# Tuning an antibody Fv against a YhbY family RNA-binding protein

The surface this Fv covered on its target, a YhbY family RNA-binding protein from Tissierellia bacterium, ran from a pair of helices rich in acidic side chains, across a strand edge, to an arginine-rich loop and the N-terminus. Nothing was measured in a lab: the structures were predicted, and every effect was judged from those predictions.

Target: MISGKDRSYLKGLAHNLQPLLHIGKNGLSESFYAEADKILDDHELVKFAILDAADLKAKPTANQVAEALEAEFIQAVGKKFVLYRRSRTLSAADRIRLP

Starting Fv: VH: EVQLQESGPSLVKPSQTLSLTCSVTGDSISSESWSWIRKFPGNKLEYMGYISYDGSTYYHPSLKSRISITRDTSKNQYYLQLNSVTTEDTATYYCASSRGAVWGAGTTVTVSS VL: DIVLTQSPATLSVTPGDSVSLSCRASQSVQALLHWYQQKSHESPRLLIKYISARESGIPSRFSGSGSGTDFTLSINSVETEDFGMYFCQQTYIKSRTFGGGTKLEIK

Structure prediction before any mutation:
């Protein structure tokens, strides 16, 4: 659980993020989940983009992925969404510090 | 790195409450979700439930009236209570990180008169 | 709830054999199917997550495949340290159910 203050802070950080992972016609595949899990460990705050070919809606997809990966849903705008998960593999100095 | 260790009684009488502690070192329990799993004498695993980093819980429906999972963030521990035990609750109990990457060594609890 | 049925219950093999262990779900678990190994006197060990992604440190002789409701763990050229129990687990719904297990034993 993150506070409303933490969520607002993370939304601010996410404003200019580039998507690190795209969801295409194969949808929420095994390769998607494996890659998303690793990317969350490497970056903590991650923007995803849903390609038109996927035929998926951003908010329901974000909630499903967040639950499966035990991540926090931060926002969904258009065909993009942002998740946060504290990394156990990053050093404390490399982790995002929440207010 | 992160280590988990179960502790509690090895013998509990029928109708009593089983209480176990999981001690977590190497990370704060507030930063992840944590599970209890048990293995019965026939090598069957049962997922009992979890406590999320925000303190919310999930309990398996077969246990929902008897189980409680709680935590004490100041001690970096989380707990299992299982009420009204019977001999069918005899098992090895494990604490684990909810994503399954880290497990305790397990503690065997026998329910017997 | 989702039932995971593993077969066979016991598989007796000689080191060097290649084997496949089956896990069938009572309903689709999408890609949220994982495999654990448990050797005697040890805690369960996560082998494979999301059907086919090997956990760090897991030998390449272990592989996973499948989709929907039918999943397979394959062990190419079984080694003596591979004997023990193997469990599938779904995390599609919160019950996070385990299969009944397959015991891999020496013939």
């Amino acid at each position: 659980m993150i506070s409303g203050k933490d969520r607002s802070y993370l939304k601010g950080l996410a404003h200019n993020l580039q998507p690190l992972l795209h969801i295409g016609k194969n949808g929420l595949s095994e390769s998607f989940y494996a890659e998303a899990d690793k990317i969350l460990d490497d970056h903590e705050l991650v923007k995803f983009a849903i390609l038109d070919a996927a035929d998926l809606k951003a908010k329901p997809t974000a909630n499903q992925v967040a639950e499966a990966l035990e991540a926090e849903f931060i926002q969904a705008v258009g065909k993009k969404f942002v998740l946060y998960r504290r990394s156990r593999t990053l050093s404390a100095a490399d982790r995002i510090r929440l207010p | 790195e992160v280590q988990l260790q179960e502790s509690g009684p090895s013998l509990v009488k029928p109708s009593q409450t089983l209480s176990l502690t999981c001690s977590v070192t190497g990370d704060s329990i507030s930063s992840e979700s944590w599970s209890w799993i048990r293995k019965f004498p026939g090598n069957k695993l049962e997922y009992m439930g979890y406590i999320s980093y925000d303190g919310s819980t999930y309990y398996h429906p077969s246990l929902k009236s008897r189980i409680s999972i709680t935590r004490d963030t100041s001690k970096n521990q989380y707990y299992l209570q299982l009420n009204s035990v019977t001999t069918e609750d005899t098992a090895t109990y494990y604490c684990a990180s909810s994503r399954g990457a880290v497990w305790g060594a397990g503690t065997t609890v026998t329910v017997s008169s | 709830d989702i039932v995971l049925t593993q077969s066979p219950a016991t598989l007796s093999v000689t080191p060097g054999d290649s084997v496949s262990l089956s896990c069938r779900a009572s309903q689709s678990v999408q890609a949220l199917l994982h495999w654990y190994q448990q050797k005697s006197h040890e805690s369960p060990r996560l082998l494979i997550k999301y059907i086919s992604a090997r956990e760090s440190g897991i030998p390449s002789r272990f592989s996973g495949s499948g989709s929907g409701t039918d999943f397979t763990l394959s062990i190419n050229s079984v080694e003596t340290e591979d004997f023990g129990m193997y469990f599938c687990q779904q995390t599609y719904i919160k019950s996070r159910t385990f299969g009944g297990g397959t015991k891999l034993e020496i013939k």

Numbering is sequential along each chain. Binder residues are marked VH or VL, and unmarked residues belong to the target. At the start, VL lay against the helices, while VH reached M1, E72 and the arginine loop. Each trial was built on the best design so far and compared with it.

## Trial 1: VH S30D, D54T and A101D

These three replacements were predicted to stabilize the complex and were carried forward. In CDR-H3, VH A101 had made no steady contact, whereas the aspartate formed a salt bridge with R88. VH T54 in CDR-H2 stayed against M1 and added a hydrogen bond to its backbone. VH D30 found no steady partner. Either new bond could have helped, but neither was tested alone.

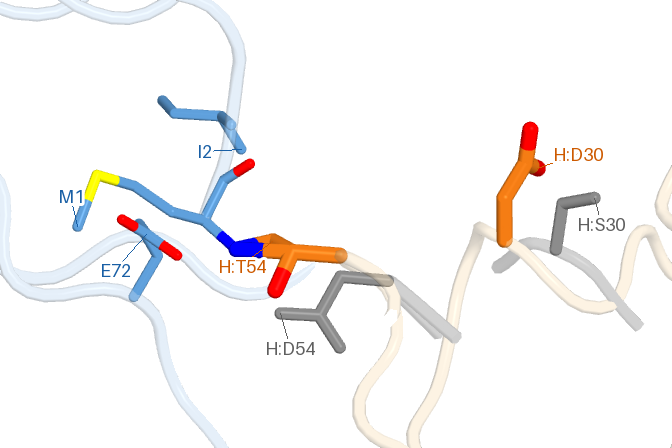
VH D54T and S30D with target M1, I2 and E72, showing old side chains in gray, new ones in orange and target residues in blue. Each close-up shows one of several predicted models, with close polar atoms joined by dashes; the discussion ignores those that don't recur across predictions.

## Trial 2: VH D27N and S31T, VL Y50I

Predicted affinity fell sharply with this set. In CDR-H1, the uncharged VH N27 gave up a salt bridge to R86, and VH T31 lost the serine's hydrogen bond to that same arginine. VL Y50 in CDR-L2 had lain across Y33, A34, D37 and L69. Isoleucine, shorter and lacking a hydroxyl, neither reached L69 nor hydrogen-bonded to D37.

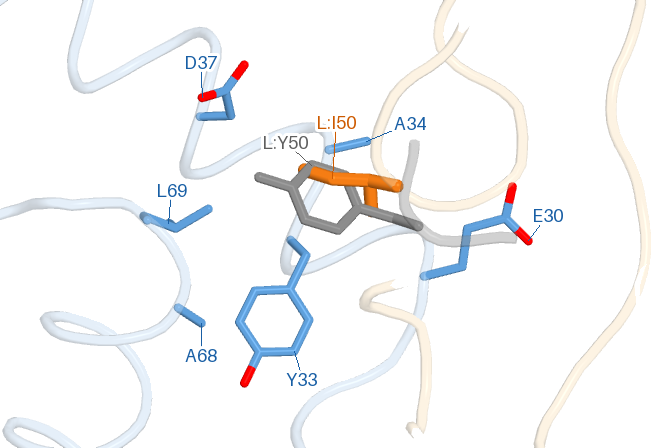
VL Y50I with target E30, Y33, A34, D37, A68 and L69.

## Trial 3: VH S33G and V102T, VL S52Y

This variant ranked lower. Glycine removed the hydrogen bond from VH S33 in CDR-H1 to E70, although VH S98 picked one up. VH T102 lost a marginal contact with R88. In CDR-L2, the bulkier VL Y52 rested against E30 and the target's S31, but the extra contact brought no net benefit.

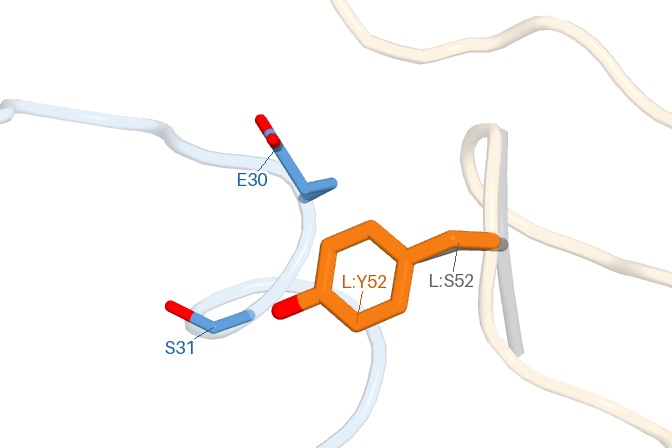
VL S52Y with target E30 and S31.

## Trial 4: VH E32Q and Y53F

The pair was predicted to be beneficial and was kept. VH Y53 in CDR-H2 had touched I2 and hydrogen-bonded to E72. Without the hydroxyl, the ring lay against E72, Y84, R85 and R86, a setting that may suit a purely nonpolar aromatic group.

VH Q32 gave up the glutamate's salt bridge to R88, and the rest of CDR-H1 changed partners: VH D30 now paired with R86, VH D27 moved from R86 to R95, and VH S31 let go of R86. The gain could have come from the ring, the rearranged charges or both.

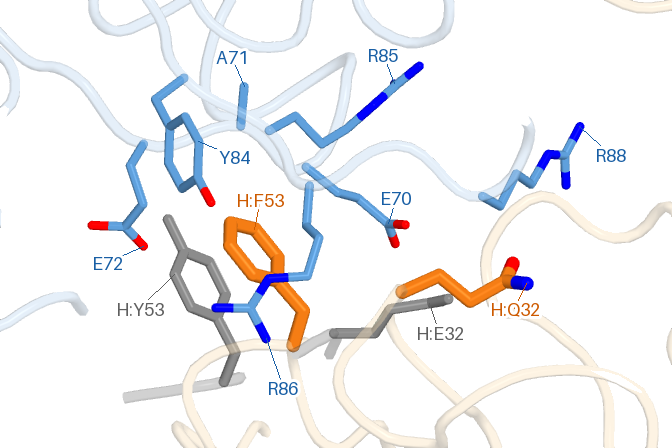
VH Y53F and E32Q with target E70, A71, E72, Y84, R85, R86 and R88.

## Trial 5: VH D30Y, Y50I and D101W

A much weaker binder was expected from this combination. VH Y30 lost the aspartate's hold on R86, and VH W101 touched D37 and R88 but could not replace the salt bridge to R88. VH 50 in CDR-H2 made only glancing contact with either side chain. Removing two acids from beside the arginine loop was a plausible cause, and VH F53 also slipped off Y84, R85 and R86.

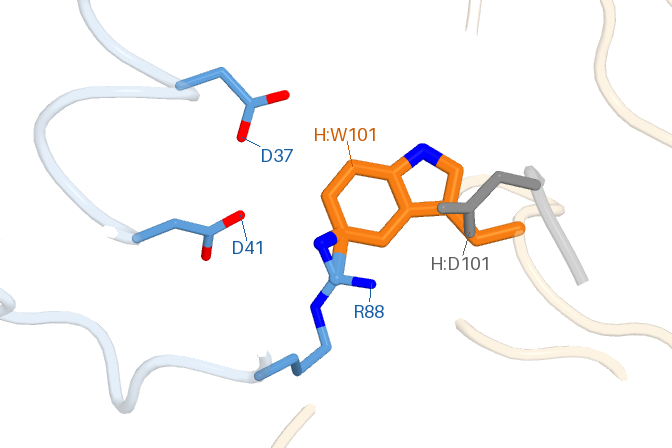
VH D101W with target D37, D41 and R88.

## Trial 6: VH F53Q, VL L32P

Together, these replacements were predicted to destabilize the complex severely. Of the phenylalanine's four partners, VH Q53 retained only E72, suggesting that a flexible amide was a poor substitute for a flat ring. VL P32 still touched Y33 and A68, though proline may have strained CDR-L1.

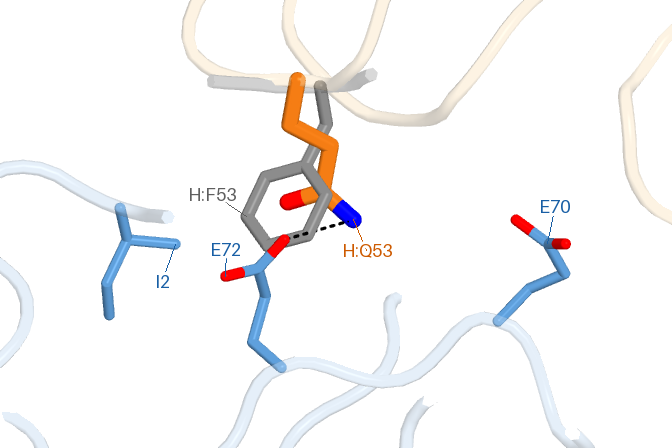
VH F53Q with target I2, E70 and E72, the old binder overlaid on the new pose.

## Trial 7: VH F53L, VL I51L

The design with both leucines ranked far lower. VH L53 merely grazed M1, I2 and E72, and the CDR-H1 salt bridges to R86 and R95 disappeared. Hydrophobic character alone apparently could not seat this loop. In CDR-L2, VL L51 also loosened its contact with E30.

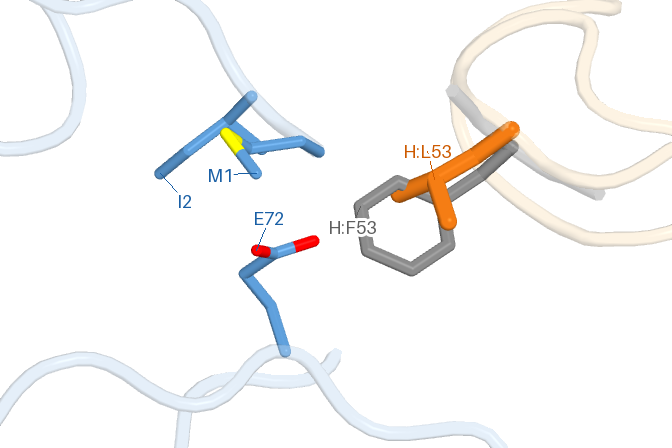
VH F53L with target M1, I2 and E72, the old binder overlaid on the new pose.

## Trial 8: VH S98N, VL Y50M

Here predicted affinity dropped steeply. VL Y50 had covered E30, Y33, A34, D37 and L69, whereas methionine touched only Y33. VH N98 in CDR-H3 gained a hydrogen bond to E70, but neighboring VH R99 lost its salt bridges to D37 and D41. As in trial 2, a nonaromatic side chain at VL 50 covered less of the helices.

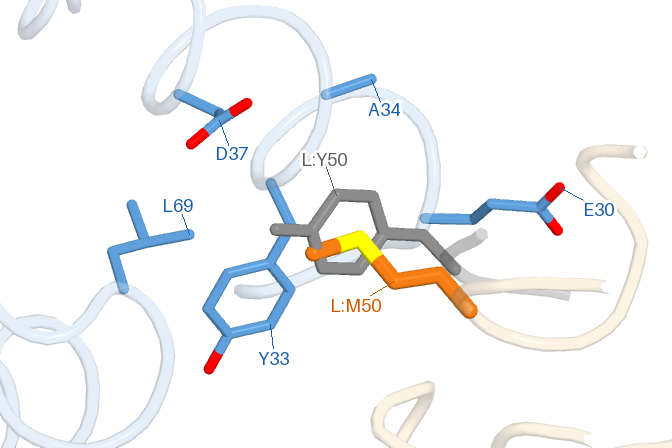
VL Y50M with target E30, Y33, A34, D37 and L69.

## Trial 9: VL I51L and Y92P

These replacements were predicted to be neutral and were not kept. VL L51 again eased away from E30, and VL P92 in CDR-L3 dropped a faint contact with Q64. Both positions seemed fairly tolerant, which pointed to VH F53L as the likelier problem in trial 7.

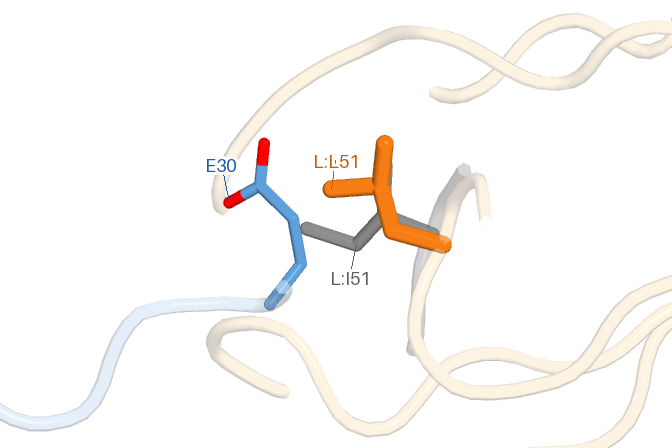
VL I51L with target E30.

## Trial 10: VH D27V, VL L32R

This pair was predicted to be strongly deleterious. No reliable pose emerged, so the new contacts could not be read. Valine could not have kept the salt bridge from VH D27 to R95, and arginine put a long, charged side chain where VL L32 had nestled against Y33 and A68. Either might have been responsible.

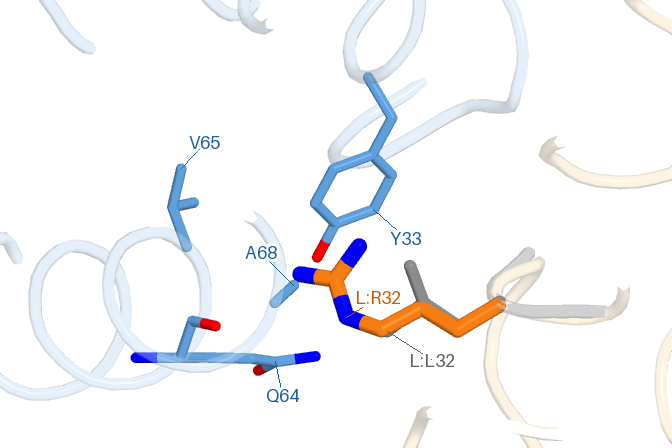
VL L32R with target Y33, Q64, V65 and A68, the variant overlaid on the earlier design's pose.

## Trial 11: VH F53N, VL L32V

The variant was expected to be a weaker binder. VH N53 hydrogen-bonded to the backbone of M1 but abandoned the ring's site. VH D27 returned from R95 to R86, and VH D30 lost its salt bridge. Since VL V32 retained Y33 and A68, the missing ring was the more visible explanation.

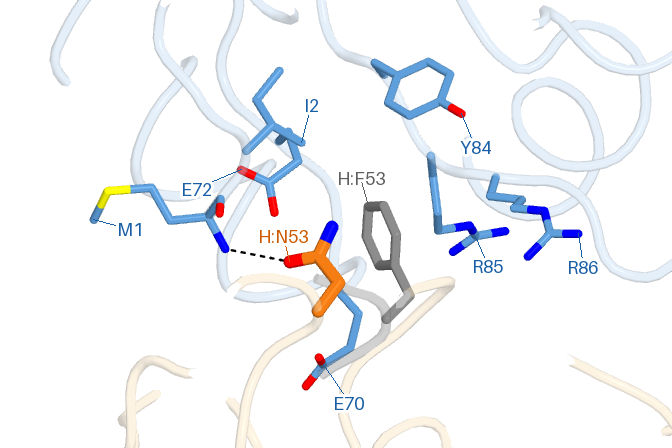
VH F53N with target M1, I2, E70, E72, Y84, R85 and R86.

## Trial 12: VL I93T and K94S

Predicted affinity rose with these CDR-L3 replacements, and both were carried forward. VL 93 had no steady contact before or after, and VL S94 lost the lysine's contact with E67. Elsewhere, VH Y50 settled against E70 and VH R99 left R85. The contacts offered no clear explanation for the gain.

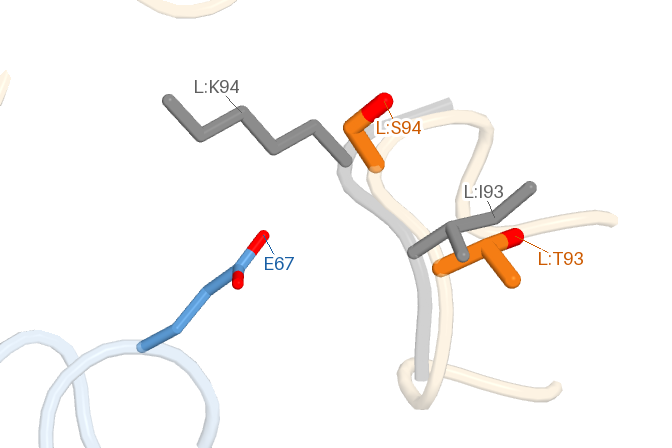
VL K94S and I93T with target E67.

## Trial 13: VL L32I and I51L

Although conservative, these replacements ranked far lower. VL I32 kept Y33 but lost A68, and adjacent VL A31 came away from Y33. VL L51 still touched E30 and had been tolerated in trial 9, so suspicion fell on VL 32. Leucine's shape probably fitted between the helices better than isoleucine's.

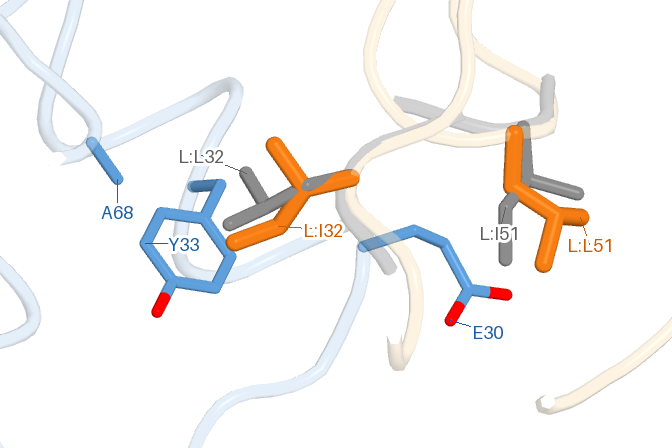
VL L32I and I51L with target E30, Y33 and A68.

## Trial 14: VH S33T, VL S52Y

The complex was predicted to be greatly destabilized. VH T33 pressed more closely on E70, while VH Y50 lost contact with it. VL Y52 traded the serine's hydrogen bond to E30 for simple contact. Both trials containing this tyrosine fared worse, hinting that it was too bulky, though both also altered VH 33.

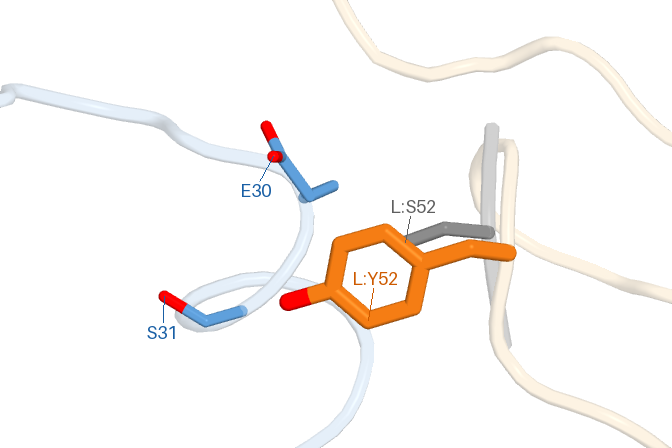
VL S52Y with target E30 and S31.

## Trial 15: VH S98L, VL R96L

With these two leucines, a far weaker binder was predicted. VL R96 in CDR-L3 had formed a salt bridge with E70, and its replacement made no steady contact. VH L98 moved against E70, so that carboxylate exchanged a positive partner for a nonpolar neighbor, probably a costly trade. VH F53 also lost Y84 and R85.

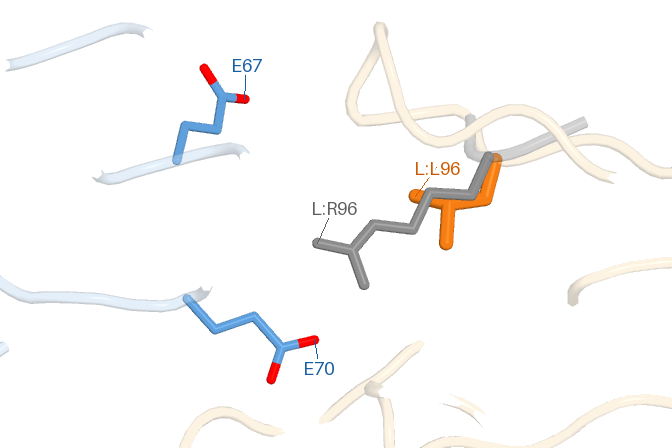
VL R96L with target E67 and E70.

## Trial 16: VH S56M, VL A31H

This combination ranked much lower. VH M56 in CDR-H2 touched M1 but lacked the serine's hydrogen bond to its backbone. VL H31 in CDR-L1 gained a hydrogen bond to the backbone of E30 while losing Y33. The salt bridges from VH R99 to D41 and VH D101 to R88 also vanished, suggesting that the larger side chains disturbed the wider fit.

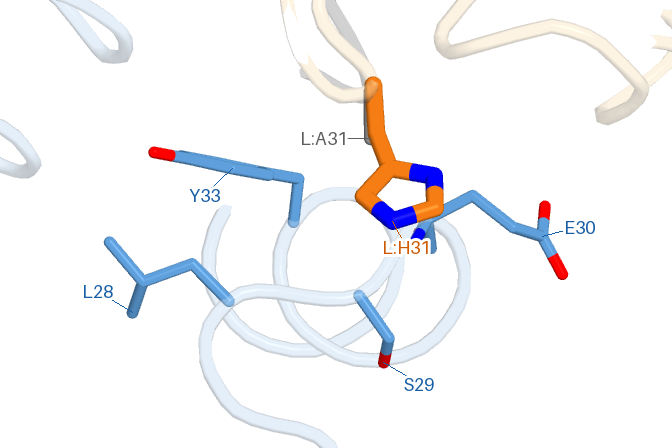
VL A31H with target L28, S29, E30 and Y33.

## The resulting design

The design from trial 12 was the best overall. It carried VH S30D, E32Q, Y53F, D54T and A101D with VL I93T and K94S, ranked far above the start, and had a confidently predicted interface.

Final Fv: VH: EVQLQESGPSLVKPSQTLSLTCSVTGDSIDSQSWSWIRKFPGNKLEYMGYISFTGSTYYHPSLKSRISITRDTSKNQYYLQLNSVTTEDTATYYCASSRGDVWGAGTTVTVSS VL: DIVLTQSPATLSVTPGDSVSLSCRASQSVQALLHWYQQKSHESPRLLIKYISARESGIPSRFSGSGSGTDFTLSINSVETEDFGMYFCQQTYTSSRTFGGGTKLEIK

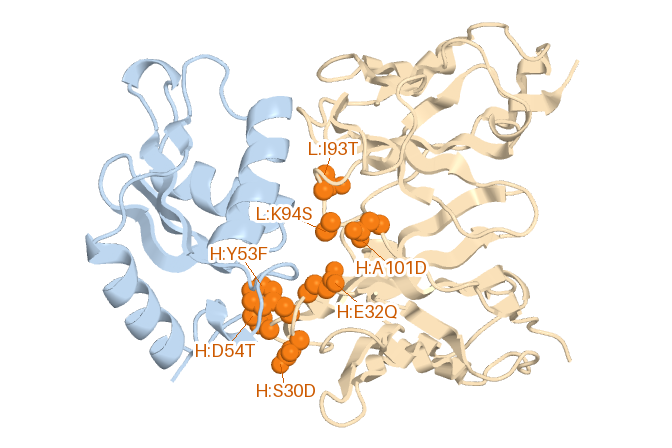
The final complex, with the target in pale blue, the binder in pale orange and side chains that differ from the start as orange spheres.

## What the predictions favored on this target

Because replacements were always tested in groups, these preferences are inferences. Along the arginine-rich side, the predictions favored aspartates at VH 27, 30 and 101, facing R95, R86 and R88, although VH 32 managed without a charge. The target's acids called for arginines: VH R99 against D37 and D41, and VL R96 against E70.

Three larger side chains supplied the close fit: VH F53 against E72 and Y84 to R86, VL Y50 across the helices, and VL L32 against Y33 and A68. Around them, small residues were preferred, with VH T54 and S56 hydrogen-bonding to the M1 backbone, VL S52 hydrogen-bonding to E30, and VL A31 resting on Y33.

The changes to avoid were removing the ring at VH 53 or VL 50, reshaping VL L32, swapping the paired charges for nonpolar groups, and adding bulk at the small positions.